# A nanobody against an ArsR/SmtB family transcription factor

A lysine projects from one helix of this ArsR/SmtB family transcription factor from Gulosibacter, offering a binder both a positive charge and a long hydrocarbon stem.

Target sequence: MSNSPALPSPARRGSGFAWPGRVGDEAISADAAAALADALAIVADTARIRILSLLASHDPRPMTVTELTEALGCSQATVSHHLKLLVAAEVVTVERAGNWRLYRPDADALGRLIASVSTHD

Starting nanobody: QVQLVESGGGLVQPGGSLRLSCAASGFTISDLDMYWVRQAPGKGPEWLSHMFNVLNKIKYTDSVKGRFTISRDNAKNTLYLQMNSLKPDDTAVYYCVAEEDYNPEDTYWGQGTQVTVSS

This is the structural model for those sequences.
């Protein structure tokens, strides 16, 4: 079984899945639904929403785990775990600079995720 | 303590296949993020594939997507890279890399295994 399929593409004319409040070609597949559910579940968390907002407020300047830890008041291990989940869900990117990991929000990916469940085009 | 030992490299003709192995010791392979990284002479490292230790997520760089497959055998504590449709541009030293979640200074590299693709 394929591991971690990509986020579903946004609906477009004649090629998107059917969704309440908009026209689609077909019902969402089991694999696409699982991927969508996993991504939504990752974002649906108080700490991870705060991380996304902090990253966005510093964009285009990336943030380190240390900076996020100071802003959130959580342990470094806890923040690192949240960041790994956000990276795996593809709504945050990480860049390596020597021994440091630099984190940025992926606004396009988050936008695609939200569009997948939005009733507005 | 933590060790990664790559094997399976060698000389292969274009279009051929190789399977690289990375035997891990000192940790359980499913507990860390695992990567394959290659470095061609005179070039910087290219991070090819990432097996996340969460969500059963795997990512590949575009240059190898569809040709290379990362996998692991938890019983043998071993990571694999199946490389198909090899090209001369794939010639490099291939490294297995393990990374801890919250301590970037705890990134562990194997010694590497040479892959040479030439006719």
């Amino acid at each position: 079984m394929s591991n971690s399929p990509a986020l579903p593409s946004p609906a477009r004319r004649g090629s998107g899945f059917a969704w309440p409040g908009r026209v689609g070609d077909e019902a969402i597949s089991a694999d696409a639904a699982a991927a969508l559910a996993d991504a939504l579940a990752i974002v649906a968390d108080t700490a991870r929403i705060r991380i996304l907002s902090l990253l966005a407020s510093h964009d285009p300047r990336p943030m380190t785990v240390t900076e996020l830890t100071e802003a959130l008041g959580c342990s470094q291990a806890t923040v690192s775990h949240h960041l790994k989940l956000l990276v795996a869900a593809e709504v945050v990117t990480v860049e390596r600079a020597g021994n440091w990991r630099l984190y940025r929000p992926d606004a396009d990916a988050l936008g695609r995720l939200i569009a997948s469940v939005s009733t507005h085009d | 303590q933590v060790q990664l030992v790559e094997s399976g490299g060698g000389l292969v003709q274009p279009g051929g296949s190789l399977r690289l192995s990375c035997a891990a010791s000192g940790f359980t392979i499913s507990d860390l993020d695992m990567y394959w990284v290659r470095q061609a002479p005179g070039k910087g490292p290219e991070w090819l594939s990432h097996m996340f230790n969460v969500l059963n997520k795997i990512k590949y760089t575009d240059s190898v997507k569809g040709r290379f497959t990362i996998s692991r055998d938890n019983a043998k504590n071993t990571l694999y890279l199946q490389m198909n449709s090899l090209k001369p541009d794939d010639t490099a030293v291939y490294y297995c890399v393990a990374e801890e979640d919250y301590n970037p200074e705890d990134t562990y590299w194997g010694q590497g295994t040479q892959v040479t693709v030439s006719s």

Numbering runs sequentially along each chain, with no antibody scheme. All structures and binding effects here were computed, not measured.

In the starting design, the first incumbent, that lysine, Lys84, was met by the binder's Asp33 (CDR1), Asn53 and Val54 (CDR2), and Asp101 (CDR3). Each mutant was built on the incumbent, the best design so far, and compared with it.

## Asn53Arg, Ile58Pro and Pro104Ser

The binder's Asn53 hydrogen-bonded to target Lys84, Ile58 in CDR2 made no lasting contact, and Pro104 in CDR3 grazed target Arg101. The predicted consequence for complex formation was a large loss. No reliable pose emerged. Arginine beside a lysine, or proline distorting the backbone, could explain this, but the mutations were not separated.

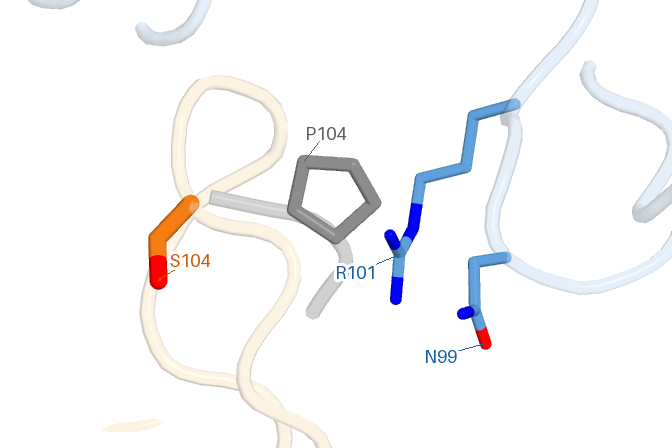
Pro104Ser overlaid near target Asn99 and Arg101, with the old side chain gray, the new one orange and target residues blue. Throughout, dashed lines are the polar contacts of just the one model drawn; the text goes by what most predictions agree on, which may be fewer bonds.

## Glu100Asn, Asp101Trp and Tyr102Asp

In the binder's CDR3, Glu100 had no regular partner, Asp101 formed a salt bridge with target Lys84, and Tyr102 rested on target Ala77. The mutations appeared to improve predicted binding, and this mutant became the incumbent.

The pose shifted. Trp101 lay against target Lys84, Val87, Arg101 and Tyr103, with backbone hydrogen bonds to target Ser80 and Arg101. Asp102 kept the old contact, and Asn100 found none. Burying a broad ring plausibly repaid the lost salt bridge, although the gain belonged to the trio.

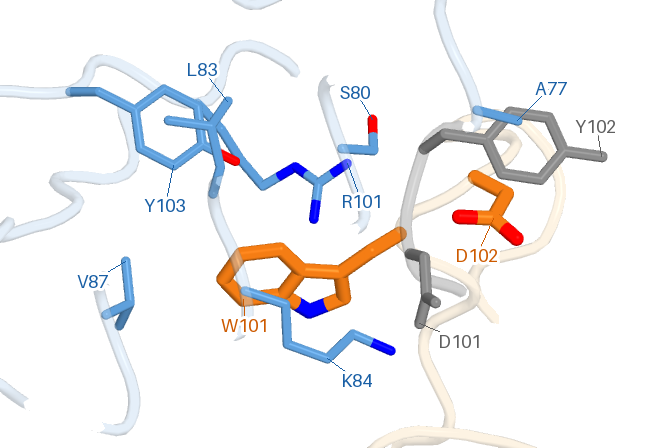
Asp101Trp and Tyr102Asp among target Ala77, Ser80, Lys84, Val87, Arg101 and Tyr103.

## Val54Leu, Asn56Tyr and Trp101Thr

In CDR2, Val54 touched target Lys84 and Leu85, while Asn56 had no steady partner; Trp101 occupied its new patch. Here was the verdict: the mutant was predicted to bind far worse. It could not be placed reliably. Threonine probably left much of the patch uncovered, though the larger CDR2 residues may also have interfered.

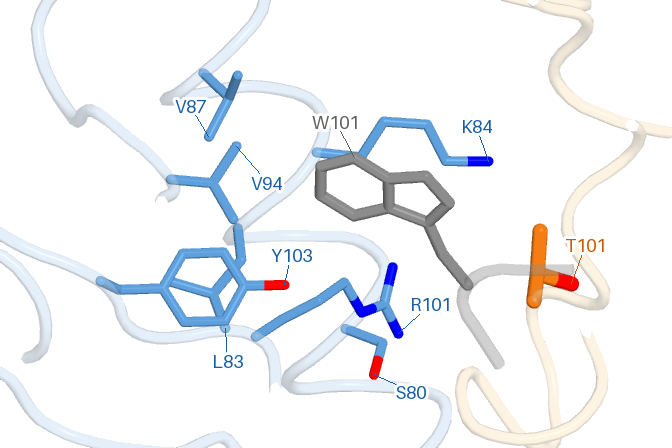
Trp101Thr overlaid near target Lys84, Val87, Arg101 and Tyr103.

## Trp101Asp

This mutation alone returned the binder's tryptophan, lying between target Lys84, Val87, Arg101 and Tyr103, to aspartate. For complex formation, the computed result was a loss. Asp101 regained the salt bridge to Lys84 but touched none of the other three. Broad packing therefore seemed worth more here than an extra charge pair.

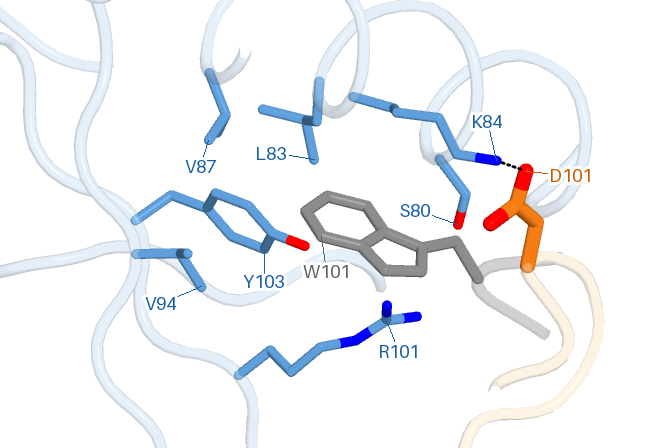
Trp101Asp near target Ser80, Lys84, Val87, Arg101 and Tyr103.

## Ile58Asn

The binder's Ile58 only brushed Asn3 and Ser4 at the target's N-terminus. Ile58Asn appeared to leave predicted binding about the same, and the incumbent stayed. Asn58 made no lasting contact, suggesting that this side chain contributed little.

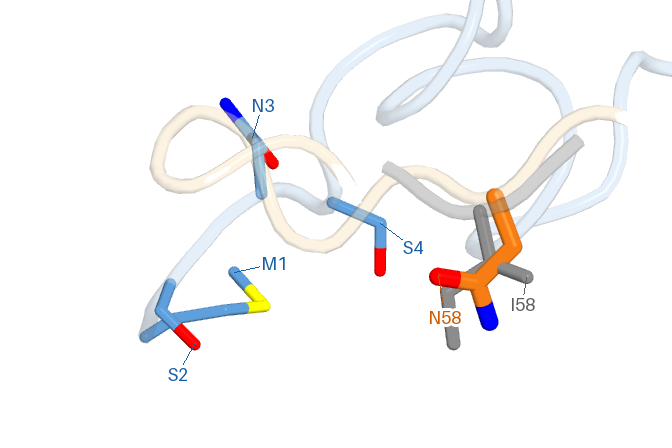
Ile58Asn beside target residues Met1 to Ser4.

## Phe52Ile, Leu55Val and Trp101Phe

In CDR2, Phe52 covered target Lys84, Val87 and Ala88, and Leu55 met target Ile42 and Leu85; Trp101 held its patch. This mutant, the prediction said, bound far worse. No dependable pose was found. All three replacements were hydrophobic but smaller, so size and shape probably mattered, without any one being clearly responsible.

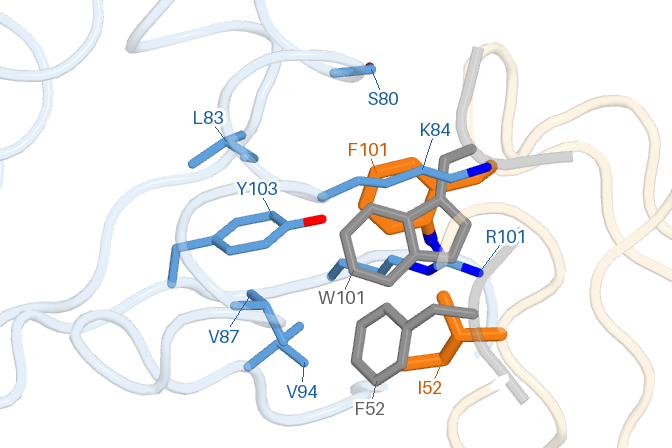
Trp101Phe and Phe52Ile overlaid near target Lys84, Val87, Arg101 and Tyr103.

## Phe52Tyr

This added a hydroxyl to the binder's ring lying on target Lys84, Val87 and Ala88. The modelled effect on complex formation was a loss. Tyr52 kept Val87 and Ala88 but left Lys84. The binder's Lys57, Trp101 and Asp102 also lost packing, while Pro104 settled on target Arg101. The hydroxyl may have fitted poorly on this largely nonpolar surface.

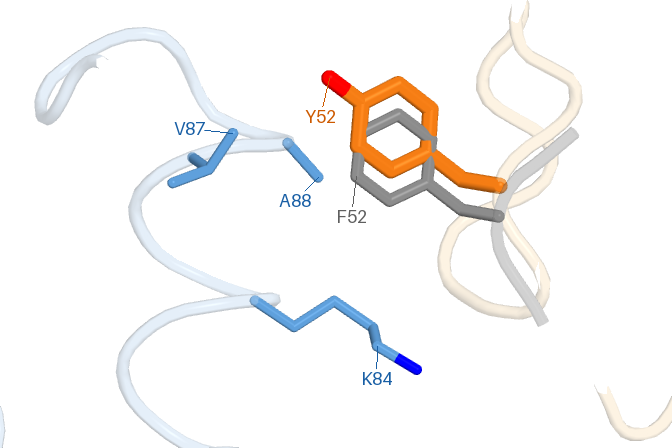
Phe52Tyr beside target Lys84, Val87 and Ala88.

## Asn53Tyr

The binder's Asn53 still hydrogen-bonded to target Lys84. Asn53Tyr appeared to impair predicted binding severely. This single mutation left no trustworthy pose, suggesting that the position needed a compact partner for the lysine.

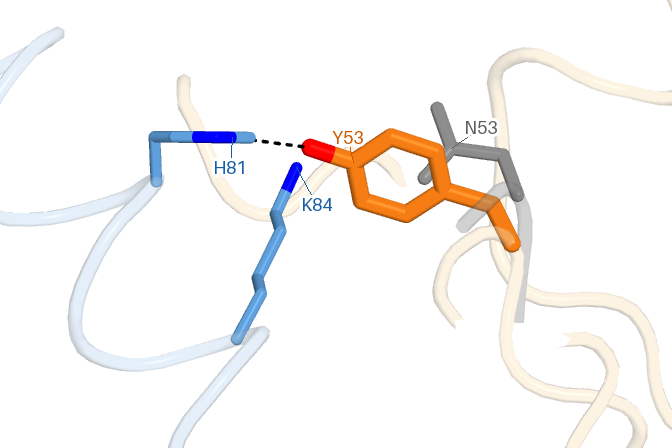
Asn53Tyr near target His81 and Lys84.

## Glu99Ser

Glu99, in the binder's CDR3, formed salt bridges with target Arg96 and Arg101. As for the serine mutant, it was expected to bind worse. Ser99 merely grazed Arg101, and the pose shifted, trading some peripheral contacts. A short, neutral side chain presumably could not hold the two arginines.

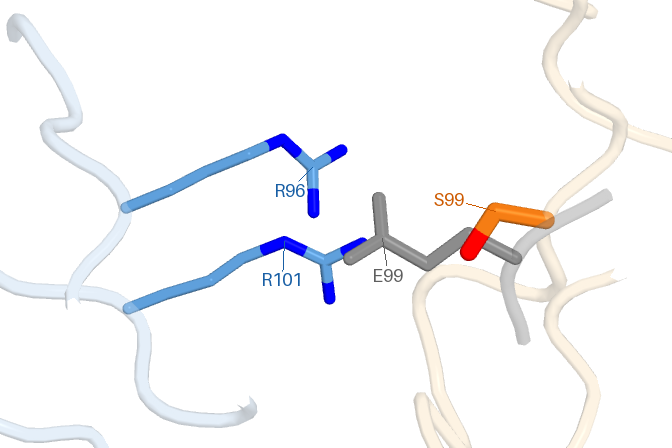
Glu99Ser with target Arg96 and Arg101.

## Ile58Val, Asn103Tyr and Pro104Asp

The binder's Ile58 skimmed the target's N-terminus, its Asn103 had no steady partner, and its Pro104 brushed target Gln76 and Arg101. The predicted consequence for the complex was a gain, making this the incumbent.

In a shifted pose, Asp104 packed against target Thr64 and Trp100 and hydrogen-bonded to the backbones of target Val65 and Thr66 and to the Thr66 side chain. Its own backbone paired with that of target Arg101, to which the binder's Asn100 and Tyr103 also made backbone hydrogen bonds. Val58 had no steady contact, and CDR2 lost some packing. Aspartate suits the exposed backbone amides at a helix start, and unlike proline it has an amide hydrogen to donate. That made it the likeliest contributor, though it was not tested alone.

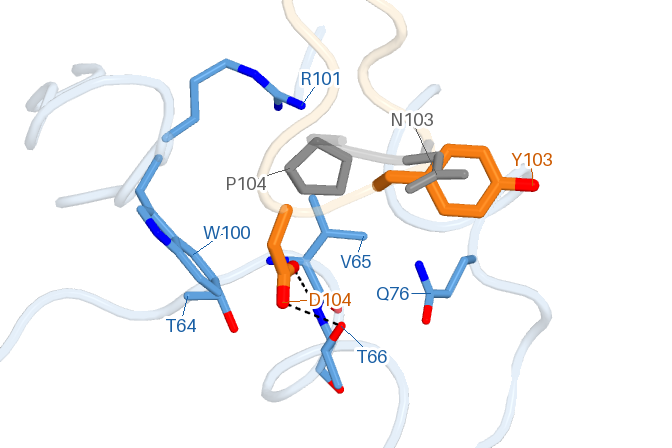
Pro104Asp and Asn103Tyr overlaid near target Thr64, Val65, Thr66, Trp100 and Arg101.

## Ile29Leu, Asn53Asp and Asp104Pro

Ile29 in CDR1 had no regular partner, Asn53 bonded to and packed against target Lys84, and Asp104 held the network around target Thr66. These mutations appeared to weaken predicted binding. Asp53 formed a salt bridge with Lys84, but Leu29 and Pro104 made no lasting contacts, and neighboring CDR3 backbone bonds disappeared. Losing that network probably outweighed any benefit from the new charge.

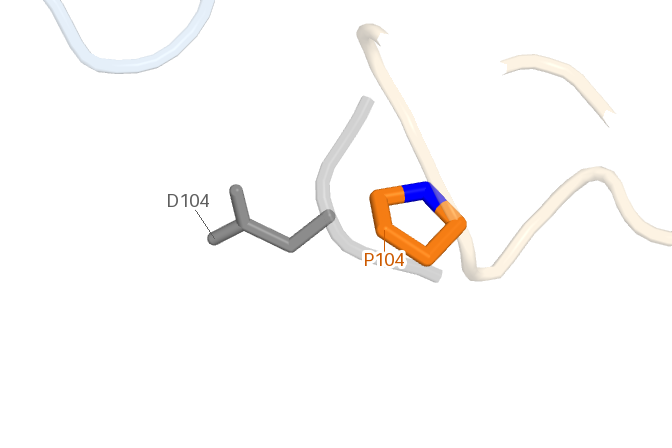
Asp104Pro overlaid, with no target residue close enough to be drawn.

## Asp33Trp, Asn53Trp and Lys57Tyr

The binder's Asp33 and Asn53 both engaged target Lys84, the former through a salt bridge, while Lys57 in CDR2 leaned on target Ala88. The upshot was a mutant predicted to bind far worse. It had no credible pose. Two bulky rings likely crowded the lysine while depriving it of polar partners, echoing Asn53Tyr.

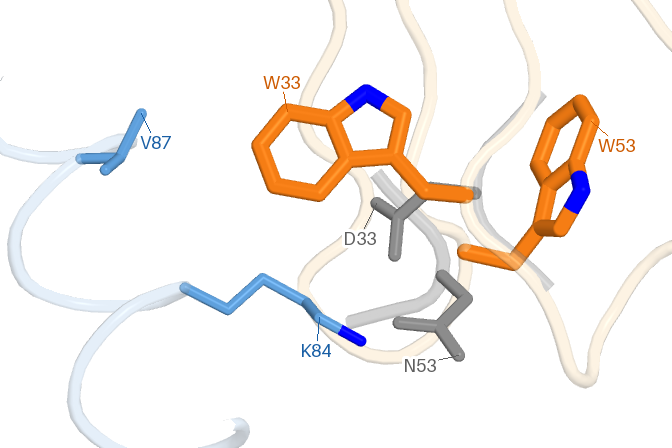
Asp33Trp and Asn53Trp overlaid near target Lys84 and Val87.

## Tyr35Val

Tyr35, in the binder's CDR1, hydrogen-bonded to target Arg96. The computed consequence of Tyr35Val for complex formation was a large gain, and the mutant became the incumbent.

Val35 hardly reached Arg96. Instead, the binder's His50 hydrogen-bonded to that arginine, Glu99 packed against it, and Asp106 gained a backbone hydrogen bond to target Arg101. Removing the ring probably let the surrounding residues fit better, so even a hydrogen-bonding side chain could be an obstacle.

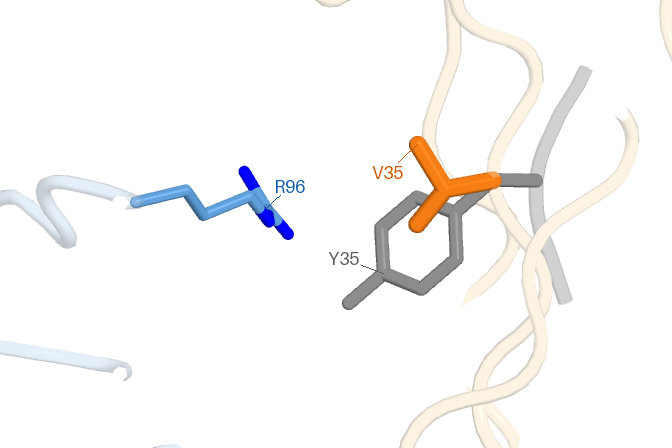
Tyr35Val beside target Arg96.

## Tyr103Leu, Asp104Arg and Glu105Thr

In the binder's CDR3, Tyr103 made a backbone hydrogen bond to target Arg101, Asp104 held its network, and Glu105 bonded to and packed against target Trp100. The mutations appeared to damage predicted binding badly. The pose shifted: Leu103 grazed target Ala77, Arg104 had no steady partner, and Thr105 rested on target Arg101. Arginine, long and positive, was presumably a poor substitute for a compact hydrogen-bond acceptor, though all three positions lost bonds.

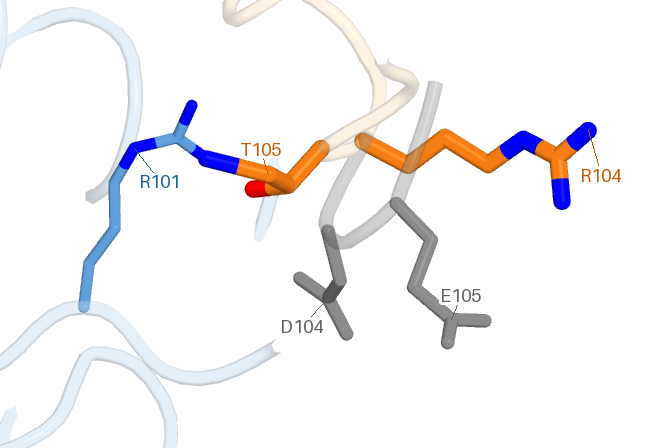
Asp104Arg and Glu105Thr overlaid near target Arg101.

## Asp33Ser, Glu99Ile and Trp101Tyr

The binder's Asp33 paired with target Lys84 and its Glu99 with target Arg96 and Arg101. Trp101 now lay among target Leu83, Lys84, Val87, Val94, Arg101 and Tyr103. Here the prediction was for much weaker binding. The nanobody docked differently, with Ser33 bonded to target Gln76, Ile99 unengaged, and Tyr101 against target Val65, Gln76, Ala77 and Ser80. Changing both acids and the ring at once probably removed too many anchors.

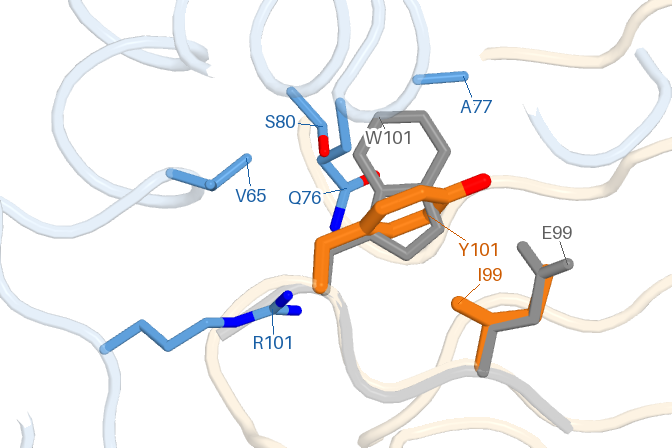
Trp101Tyr and Glu99Ile overlaid near target Val65, Gln76, Ala77, Ser80 and Arg101.

## Asp33Glu and Asp106Gln

The binder's Asp33 formed its salt bridge with target Lys84, and Asp106 in CDR3 made a backbone hydrogen bond to target Arg101. For the complex, the modelled result was a gain, and this mutant took over as incumbent.

Both new residues kept those interactions. The binder's Asn53 gained packing on target Lys84 and Val54 on target Leu85, while His50 lost its bond to target Arg96 and Phe52 left Lys84. Glutamate's longer reach may have helped, but the contacts did not clearly explain the gain.

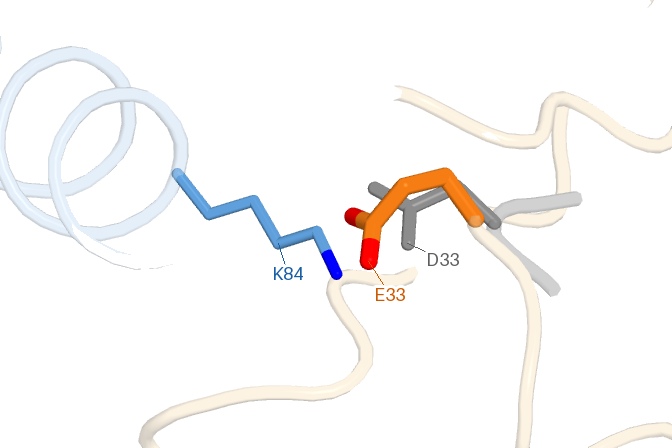
Asp33Glu with target Lys84.

## Glu33Asp, Val35Tyr and Asp104Pro

The binder's Glu33 paired with target Lys84, Val35 barely reached target Arg96, and Asp104 held the network around target Thr66. With their starting residues restored, the mutant was expected to bind far worse. The pose shifted. Asp33 kept the salt bridge and Tyr35 regained its hydrogen bond, but Pro104 only brushed target Gln76 and Arg101. The returning ring and the lost network probably both contributed.

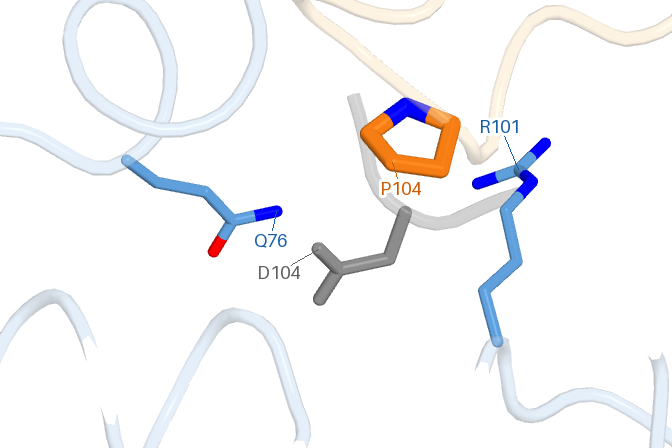
Asp104Pro overlaid near target Gln76 and Arg101.

## The resulting design

The best design overall was the Asp33Glu and Asp106Gln mutant, which also carried Tyr35Val, Ile58Val, Glu100Asn, Asp101Trp, Tyr102Asp, Asn103Tyr and Pro104Asp. It was predicted to bind far better than the start, with a confidently modelled interface.

Final nanobody: QVQLVESGGGLVQPGGSLRLSCAASGFTISDLEMVWVRQAPGKGPEWLSHMFNVLNKVKYTDSVKGRFTISRDNAKNTLYLQMNSLKPDDTAVYYCVAENWDYDEQTYWGQGTQVTVSS

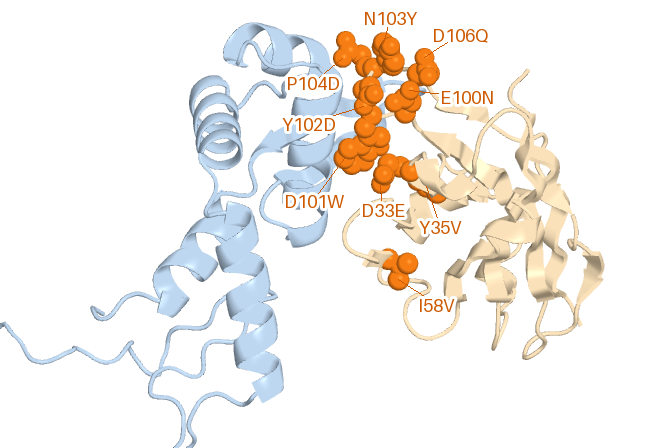
The final complex, with the target pale blue, the binder pale orange and side chains that differ from the start as orange spheres.

## What this target wants from a binder

Around target Lys84, the predictions favored an acid at binder position 33 and a compact polar residue at 53. They favored phenylalanine at 52, over target Val87 and Ala88, and tryptophan at 101, spanning the nonpolar patch from target Leu83 to Tyr103.

Near target Arg96 and Arg101, they favored glutamate at binder position 99 and the smaller valine over tyrosine at 35. Aspartate at 104, bonded to target Val65 and Thr66, appeared to secure CDR3 as it ran alongside target Arg101, although that evidence came from combined mutations. Binder position 58 mattered little with asparagine or valine.

The predictions argued against bulk at binder position 53, tyrosine at 35 or 52, smaller residues at 101, loss of the acid at 99, and proline or arginine at 104.